Biochemist: The target is a YhcH/YjgK/YiaL family protein from Paenibacillus: MIIGSVDHWDIQRQWMHPVISRAIDYLVRQETGTLEEGVHPIWGEEMYARLMQLKTKQKEEQPAEKHEQYLDIHYVLHGEEIIGWKRDDGMSIPVQPYDAENDCALYGELQDEMMVTLRPGMYMVLFPDDIHRPCLTASTASDLRKIVIKAKVSLLSYFIRTD

The starting minibinder is: MKRKMTEKEKRALQEEMVDLMDEAYEQGKAEEALELIREFSKEAPEMGYEEALEEIVKRMEELLEEQ

Co-folded model of the target and the binder:
């Protein structure tokens, strides 16, 4: 995973893969506070933003998840979000196996899960091997306004990986 | 014999391809442009930087000029 802030984006941009940079440029260059709730295409289904207004949940109410076809970029507009994280090392067993139609596997309890606090302007990039539990509260349910950008992982190969 | 692109040249080419993709999306040709980029990325390792840049710009401009 990658954690950062748009406050430092001019410096960090040059170290990112160009596709990821393009996705985060959307967050920095757009009037994100004026977006309506819902889906906003960037490159059709290959890359899109979803603006969400949510209530944060207790850990026991929220499954963890992973994807295989898309990477996620979670970005907080208003409020505070805790995201649980664990690398998929093959040892965690999903409670719902990977479903290709929904690009999702679900997890219950995770051993040695790390909690990351995101505040407005912070972003977190999550790759297919990043098991994550989004939308958590530190205390009681509270209002959260966020954007999740989805980008197909295959895009990372199309822009000249020269291995 | 063509010399390999440097890492700086690869980065510059990738950024140009992203800009071309944005332009194609604005014209409603995202699917066609993604397919073009996918095929080009298979060929580009055999090219030098100036050749690769000239070729992707040419191919994308031809795509964007279609009615």
């Amino acid at each position: 995973m990658i954690i950062g802030s748009v406050d430092h984006w001019d410096i960090q941009r040059q170290w990112m893969h160009p596709v990821i940079s393009r996705a985060i440029d959307y967050l920095v260059r757009q009037e994100t506070g004026t977006l309506e709730e819902g889906v906003h295409p960037i490159w059709g289904e290959e890359m899109y933003a979803r603006l969400m207004q949510l209530k944060t949940k207790q850990k026991e109410e929220q499954p963890a998840e992973k994807h295989e076809q898309y990477l996620d970029i979670h970005y907080v507009l208003h409020g505070e979000e805790i995201i649980g994280w664990k690398r998929d090392d093959g040892m965690s067993i999903p409670v719902q196996p990977y479903d290709a139609e929904n690009d999702c596997a679900l997890y219950g309890e995770l051993q040695d899960e790390m909690m990351v606090t995101l505040r407005p302007g912070m972003y977190m990039v999550l790759f297919p091997d990043d098991i994550h539990r989004p939308c958590l509260t530190a205390s009681t349910a509270s209002d959260l306004r966020k954007i999740v950008i989805k980008a197909k992982v295959s895009l990372l190969s199309y822009f000249i990986r020269t291995d | 014999m063509k010399r390999k692109m440097t890492e700086k040249e690869k980065r510059a080419l990738q950024e140009e391809m992203v800009d071309l993709m944005d332009e194609a999306y604005e014209q409603g040709k995202a699917e066609e442009a993604l397919e073009l980029i996918r095929e080009f990325s298979k060929e580009a390792p055999e090219m030098g930087y100036e050749e690769a840049l000239e070729e992707i710009v040419k191919r994308m401009e031809e795509l964007l000029e279609e009615q």

Structural biologist: Every structure and every effect on binding here is a computed prediction, not a measurement.

Biochemist: Binder Glu15, on the first helix, just grazes target Arg13. Does E15R make the binder less effective?

Structural biologist: No, it's predicted to be about equally effective, so we keep the starting design. Arg15 meets target Pro18 and hydrogen-bonds to the backbone of Gln14 and Met16. But binder Arg11 loses its own bonds to that stretch, so the changes may cancel.

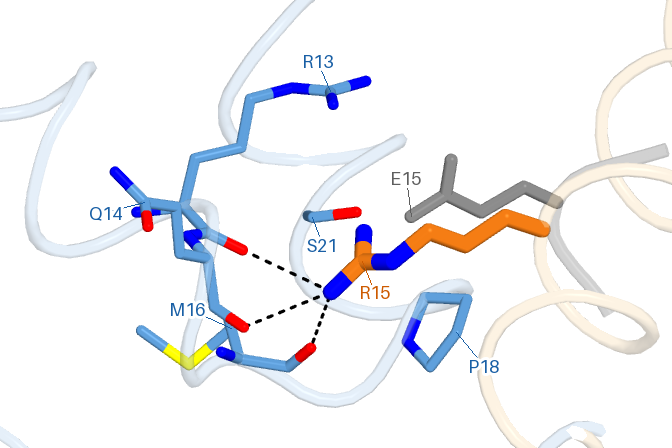
E15R near target Arg13, Gln14, Met16 and Pro18, with the old side chain gray, the new one orange and target residues blue. Dashes in these pictures mark polar contacts in a single prediction; a bond that most other predictions lack is treated as absent in the text.

Biochemist: Binder Asp22 makes a salt bridge to target Arg22 and a hydrogen bond to Trp43, while binder Leu34 rests on target Glu46. Is D22E+L34I an upgrade?

Structural biologist: No, a predicted downgrade. The mutant can't be placed reliably on the target, so contacts can't tell us which substitution hurts.

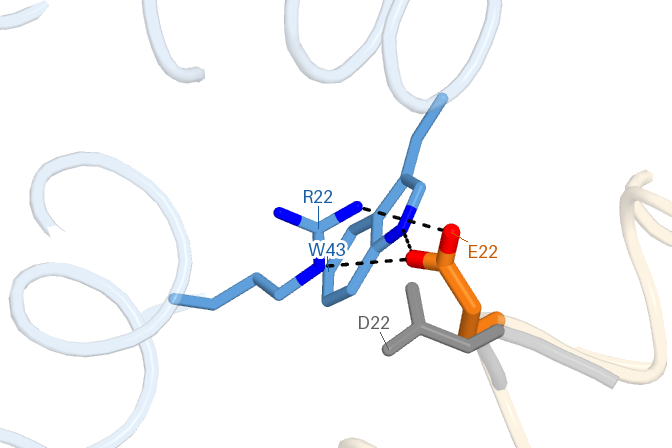
D22E beside target Arg22 and Trp43.

Biochemist: Ser41, on the binder's second helix, hydrogen-bonds to the backbone of target Tyr158. Say whether S41L raises binding.

Structural biologist: It doesn't; it lowers predicted binding. Leucine trades that bond for contact with target Tyr158 and Ile160, and its bulk may fit poorly there.

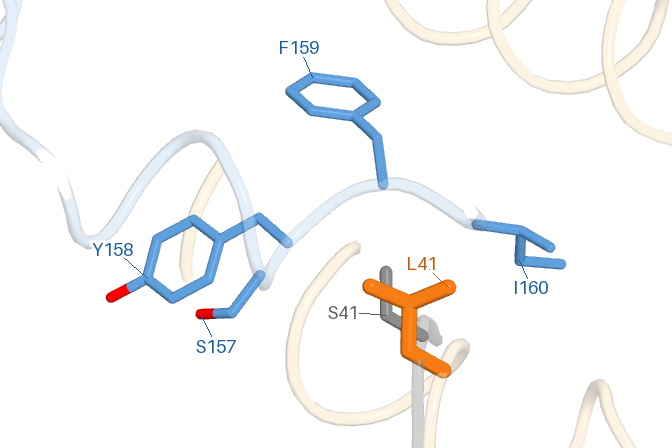
S41L beside target Tyr158 and Ile160.

Biochemist: Binder Arg11 touches target Pro18 and bonds to the backbone of Arg13 and Met16; binder Asp22 holds target Arg22 and Trp43. If I drop R11Q+D22E from the panel, do I miss a better binder?

Structural biologist: No, drop it; computed binding declines, with no dependable bound structure. Both mutants containing D22E fare worse, which hints that aspartate's shorter reach matters, though neither isolates it.

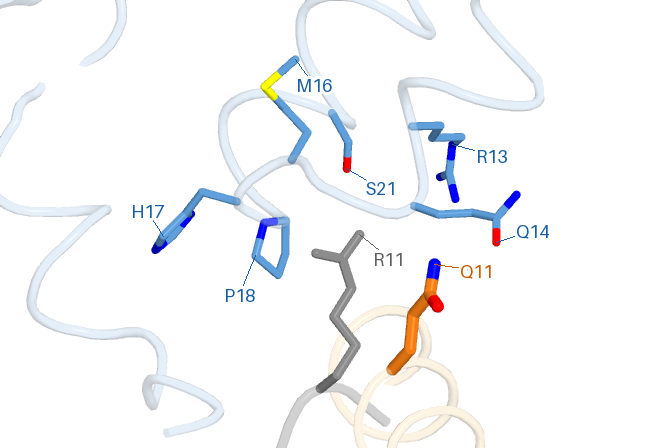
R11Q near target Arg13, Met16 and Pro18.

Biochemist: Binder Gln14 contacts target Pro18 and bonds to the backbone of Phe159 and Ile160, and binder Arg38 leans on target Tyr158. Does replacing both along with Asp22, in Q14H+D22M+R38K, make the binder less effective?

Structural biologist: Yes, less effective in the prediction, and its placement is uncertain. Methionine can't form Asp22's salt bridge, but any of the three could be responsible.

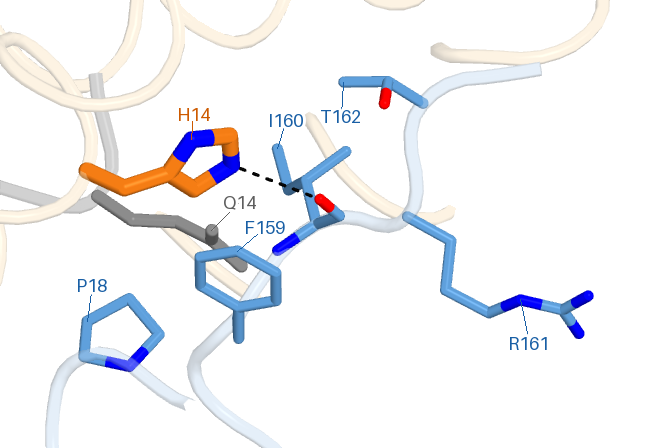
Q14H near target Pro18, Phe159 and Ile160.

Biochemist: Back to binder Leu34, against target Glu46. Is L34F an upgrade?

Structural biologist: Yes, a predicted upgrade, and it becomes the working design. Phe34 keeps target Glu46 and reaches Leu155, so the larger ring probably buries more nonpolar surface. Binder Tyr25 also trades contact with target Ile42 for a bond to Trp43's backbone, while binder Ser41 loses its hydrogen bond.

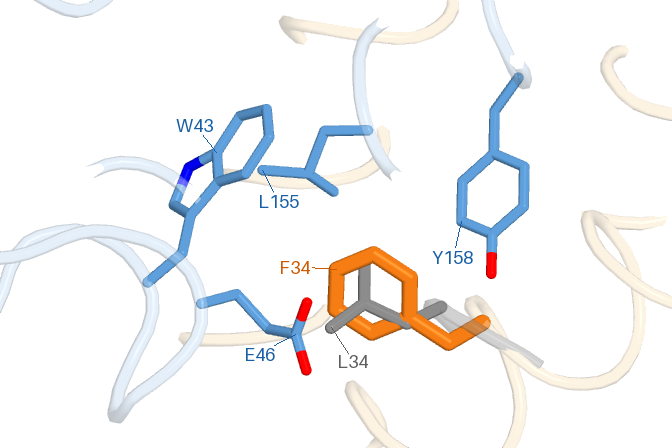
L34F beside target Glu46 and Leu155.

Biochemist: Binder Phe34 now touches target Glu46 and Leu155, and binder Ser41 lies against target Tyr158. Say whether F34S+S41A raises binding.

Structural biologist: It doesn't; modelled binding falls, and the binder shifts. Its Ser34 and Arg38 make polar contacts with target Glu46, while Ala41 only brushes target Ser157. These apparently can't replace the lost packing, though the two substitutions aren't separated.

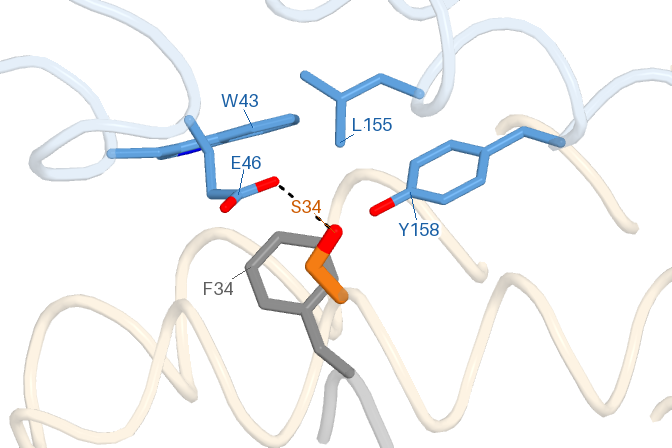
F34S near target Glu46, Leu155 and Tyr158.

Biochemist: Binder Lys10 has no stable partner now, while Arg11 bonds to target Ser21 and the backbone of Arg13 and Met16. I'm tempted to drop K10P+R11L. Would I miss a better binder?

Structural biologist: No, drop it; predicted binding declines sharply. Neither new residue holds the target. Leucine's side chain can't donate arginine's hydrogen bonds, and proline may disrupt the helix.

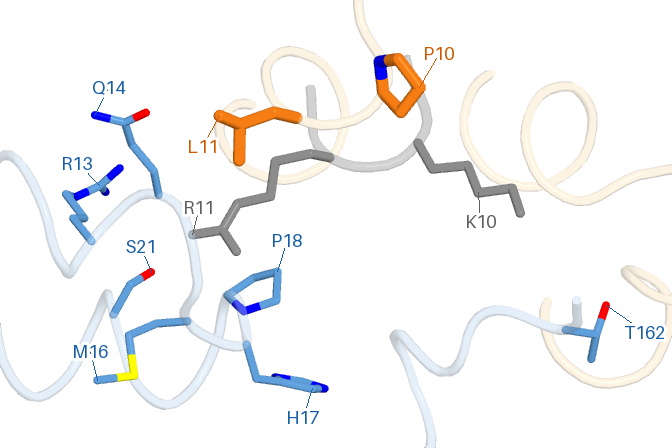
K10P+R11L near target Arg13, Met16, Ser21 and Thr162.

Biochemist: Binder Val18 nestles among target Pro18, Arg22, Trp43 and Phe159; binder Glu35 and Glu50 make no lasting contact. Does V18F+E35A+E50D render the binder less effective?

Structural biologist: Yes, far less effective by prediction, with no trustworthy complex to inspect. Phenylalanine may overfill valine's pocket, but the other substitutions could contribute.

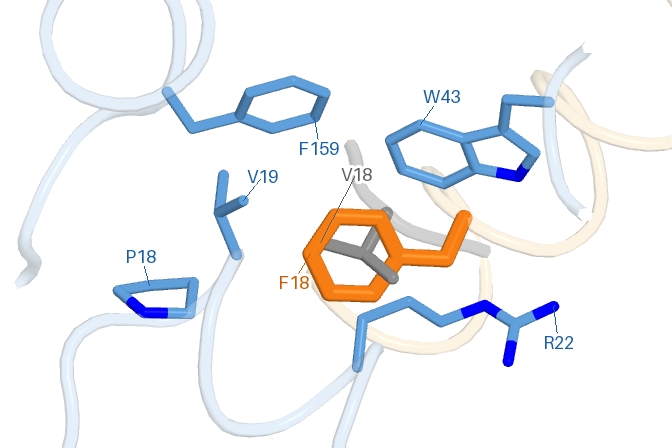
V18F among target Pro18, Arg22, Trp43 and Phe159.

Biochemist: Binder Tyr25 lies on target Trp43 and Gly44, bonding to Trp43's backbone; binder Glu7 and Ala52 have no regular partners. Is E7D+Y25F+A52Y an upgrade?

Structural biologist: Yes, a computed upgrade, and all three join the working design. Asp7 stays unengaged, and Phe25 keeps only the Trp43 packing. Tyr52, on the third helix, bonds to target Tyr158's backbone and meets Arg161, which now bonds to the binder's backbone at Ala44 and Met47. That added surface may outweigh binder Gln14 losing target Phe159, though no substitution earns sole credit.

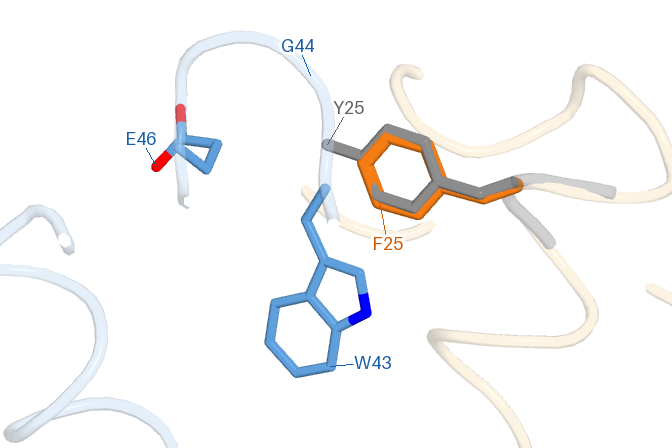
Y25F beside target Trp43, Gly44 and Glu46.

Biochemist: Binder Val18 sits in its pocket, Tyr49 spans target Phe159 to Arg161, and binder Tyr52 holds target Tyr158 and Arg161. Say whether V18L+Y49M+Y52W raises binding.

Structural biologist: It doesn't; predicted binding is flat, so the working design stands. Leu18 keeps valine's neighbours. Both tyrosines' hydrogen bonds go, but Met49 and Trp52 cover target Ile160 and Arg161, and Met49's backbone bonds to target Asp163. It looks like an even exchange.

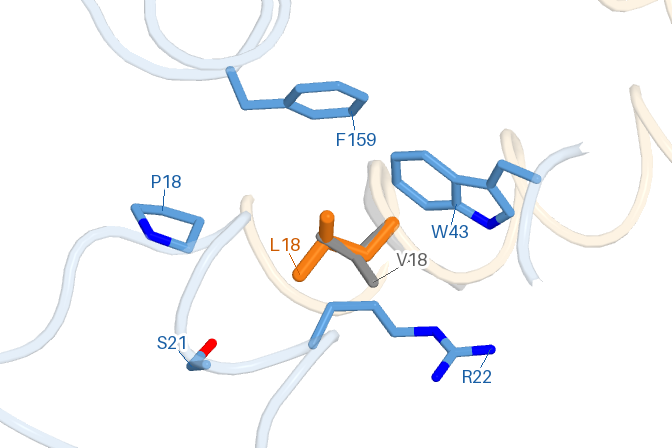
V18L among target Pro18, Arg22, Trp43 and Phe159.

Biochemist: Binder Glu15 now forms a salt bridge with target Arg13, and Gly48, in a binder loop, has no firm contact. Would dropping E15Q+G48H mean missing a better binder?

Structural biologist: No, it's expected to bind about the same, so leave it out. Gln15 hydrogen-bonds to target Arg13, perhaps standing in for the bridge, and His48 only skims target Asp163.

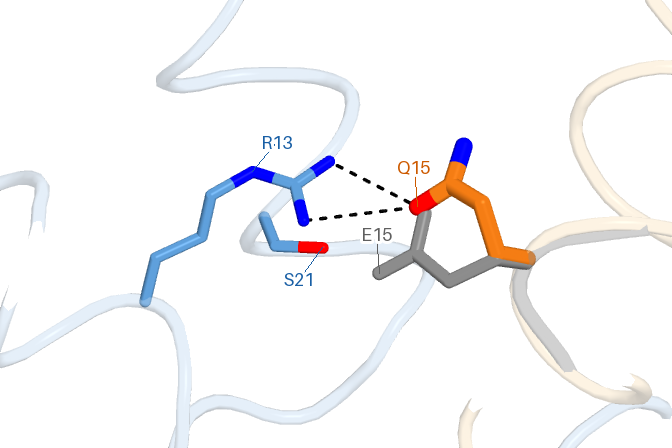
E15Q near target Arg13 and Ser21.

Biochemist: With binder Glu15 paired to target Arg13 and binder Arg38 on target Tyr158, does E15R+R38M make the binder less effective?

Structural biologist: Yes, predicted binding is far weaker, and no clear binding arrangement emerges. E15R alone is neutral in the starting design, which casts suspicion on R38M, but here it also replaces a salt bridge with like charges.

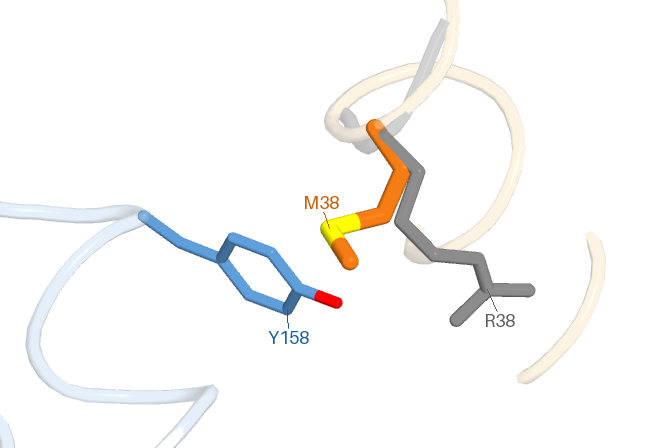
R38M beside target Tyr158, with the mutant overlaid on the earlier design's pose.

Biochemist: Binder Gln14 now touches only target Pro18, and binder Arg38 still meets target Tyr158. Is Q14E+R38K an upgrade?

Structural biologist: Yes, a modelled upgrade, and both carry forward. Glu14 touches target Pro18 and Phe159, and Lys38 keeps target Tyr158, although Arg161's bonds to the binder's backbone disappear. A negative charge may suit the area near that target arginine, but neither substitution is isolated.

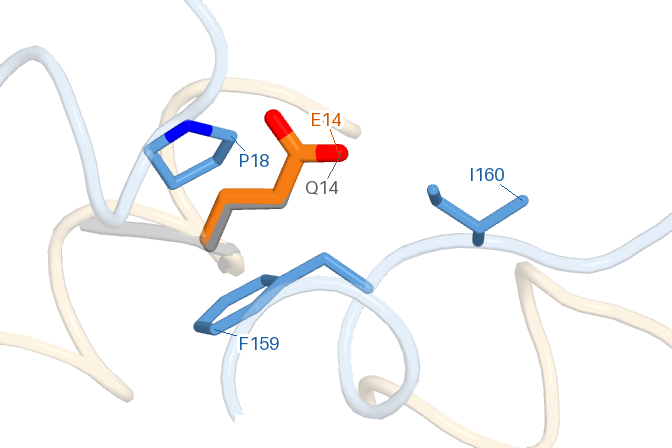
Q14E near target Pro18, Phe159 and Ile160.

Biochemist: Binder Met21 rests on target Trp43, and binder Ile37 on target Tyr158. Say whether M21L+I37L raises binding.

Structural biologist: It doesn't; computed binding is flat, and neither is kept. Each leucine retains the same partner, suggesting these aromatic surfaces accept similarly sized nonpolar groups.

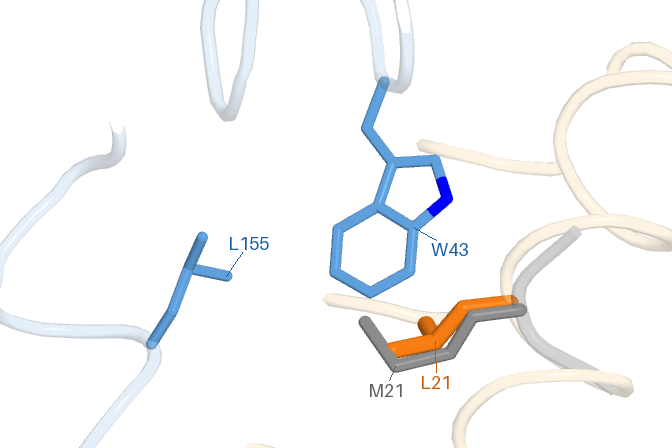
M21L near target Trp43 and Leu155.

Biochemist: Neither Lys10 nor Ala30 of the binder consistently reaches the target. I'm tempted to drop K10V+A30L. Would I miss a better binder?

Structural biologist: Yes, keep it; it's predicted to bind better and becomes the working design. Val10 stays unengaged, while Leu30 reaches target Trp43. Binder Met17, Met21 and Phe25 also gain target Tyr158, Phe159 and Ile42, respectively. Fuller nonpolar packing is the likely reason, though K10V may contribute.

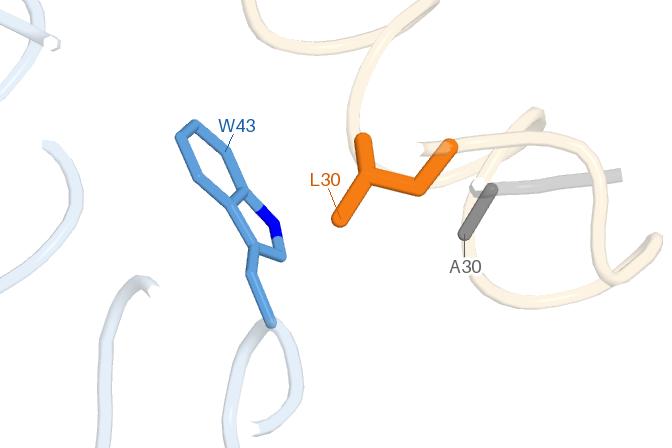
A30L beside target Trp43.

Biochemist: Which design is best overall?

Structural biologist: The one carrying E7D+K10V+Q14E+Y25F+A30L+L34F+R38K+A52Y. Its interface is confidently modelled, and it's predicted to bind far better than the start: MKRKMTDKEVRALEEEMVDLMDEAFEQGKLEEAFELIKEFSKEAPEMGYEEYLEEIVKRMEELLEEQ

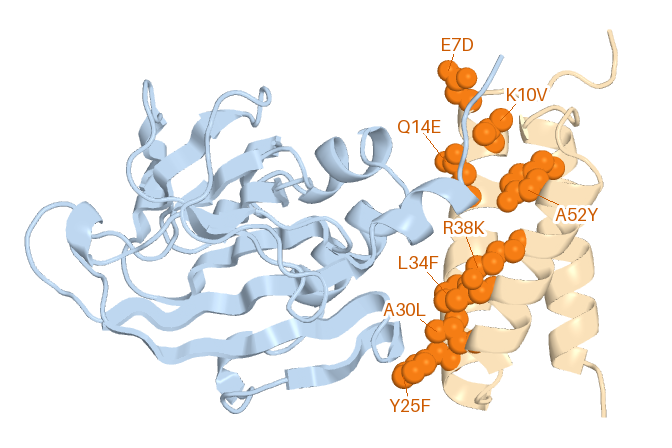
The final complex, with the target pale blue, the binder pale orange and side chains that differ from the start as orange spheres.

Biochemist: So what does this target want from a binder?

Structural biologist: The predictions favor broad nonpolar coverage of target Pro18, Trp43, Leu155, Tyr158 and Phe159. On the binder, that means valine or leucine at 18, medium-sized nonpolar side chains at 17, 21, 30 and 37, and aromatic rings at 25 and 34. Large residues such as tyrosine at 49 and 52 extend the coverage along target Tyr158 to Arg161.

Around that core, they favor matched polar groups: binder Arg11 for the target backbone at Arg13 and Met16, Asp22 for target Arg22, and glutamate or glutamine at 15 for target Arg13. In the final model, binder Glu14 forms a salt bridge with target Arg161, and binder Lys38 lies against target Tyr158.

They argue against leucine at binder position 41. Less certainly, since these substitutions come in combinations, they also disfavor phenylalanine at 18, serine at 34, methionine at 38, proline at 10 in the first helix, and replacing Arg11 or Asp22.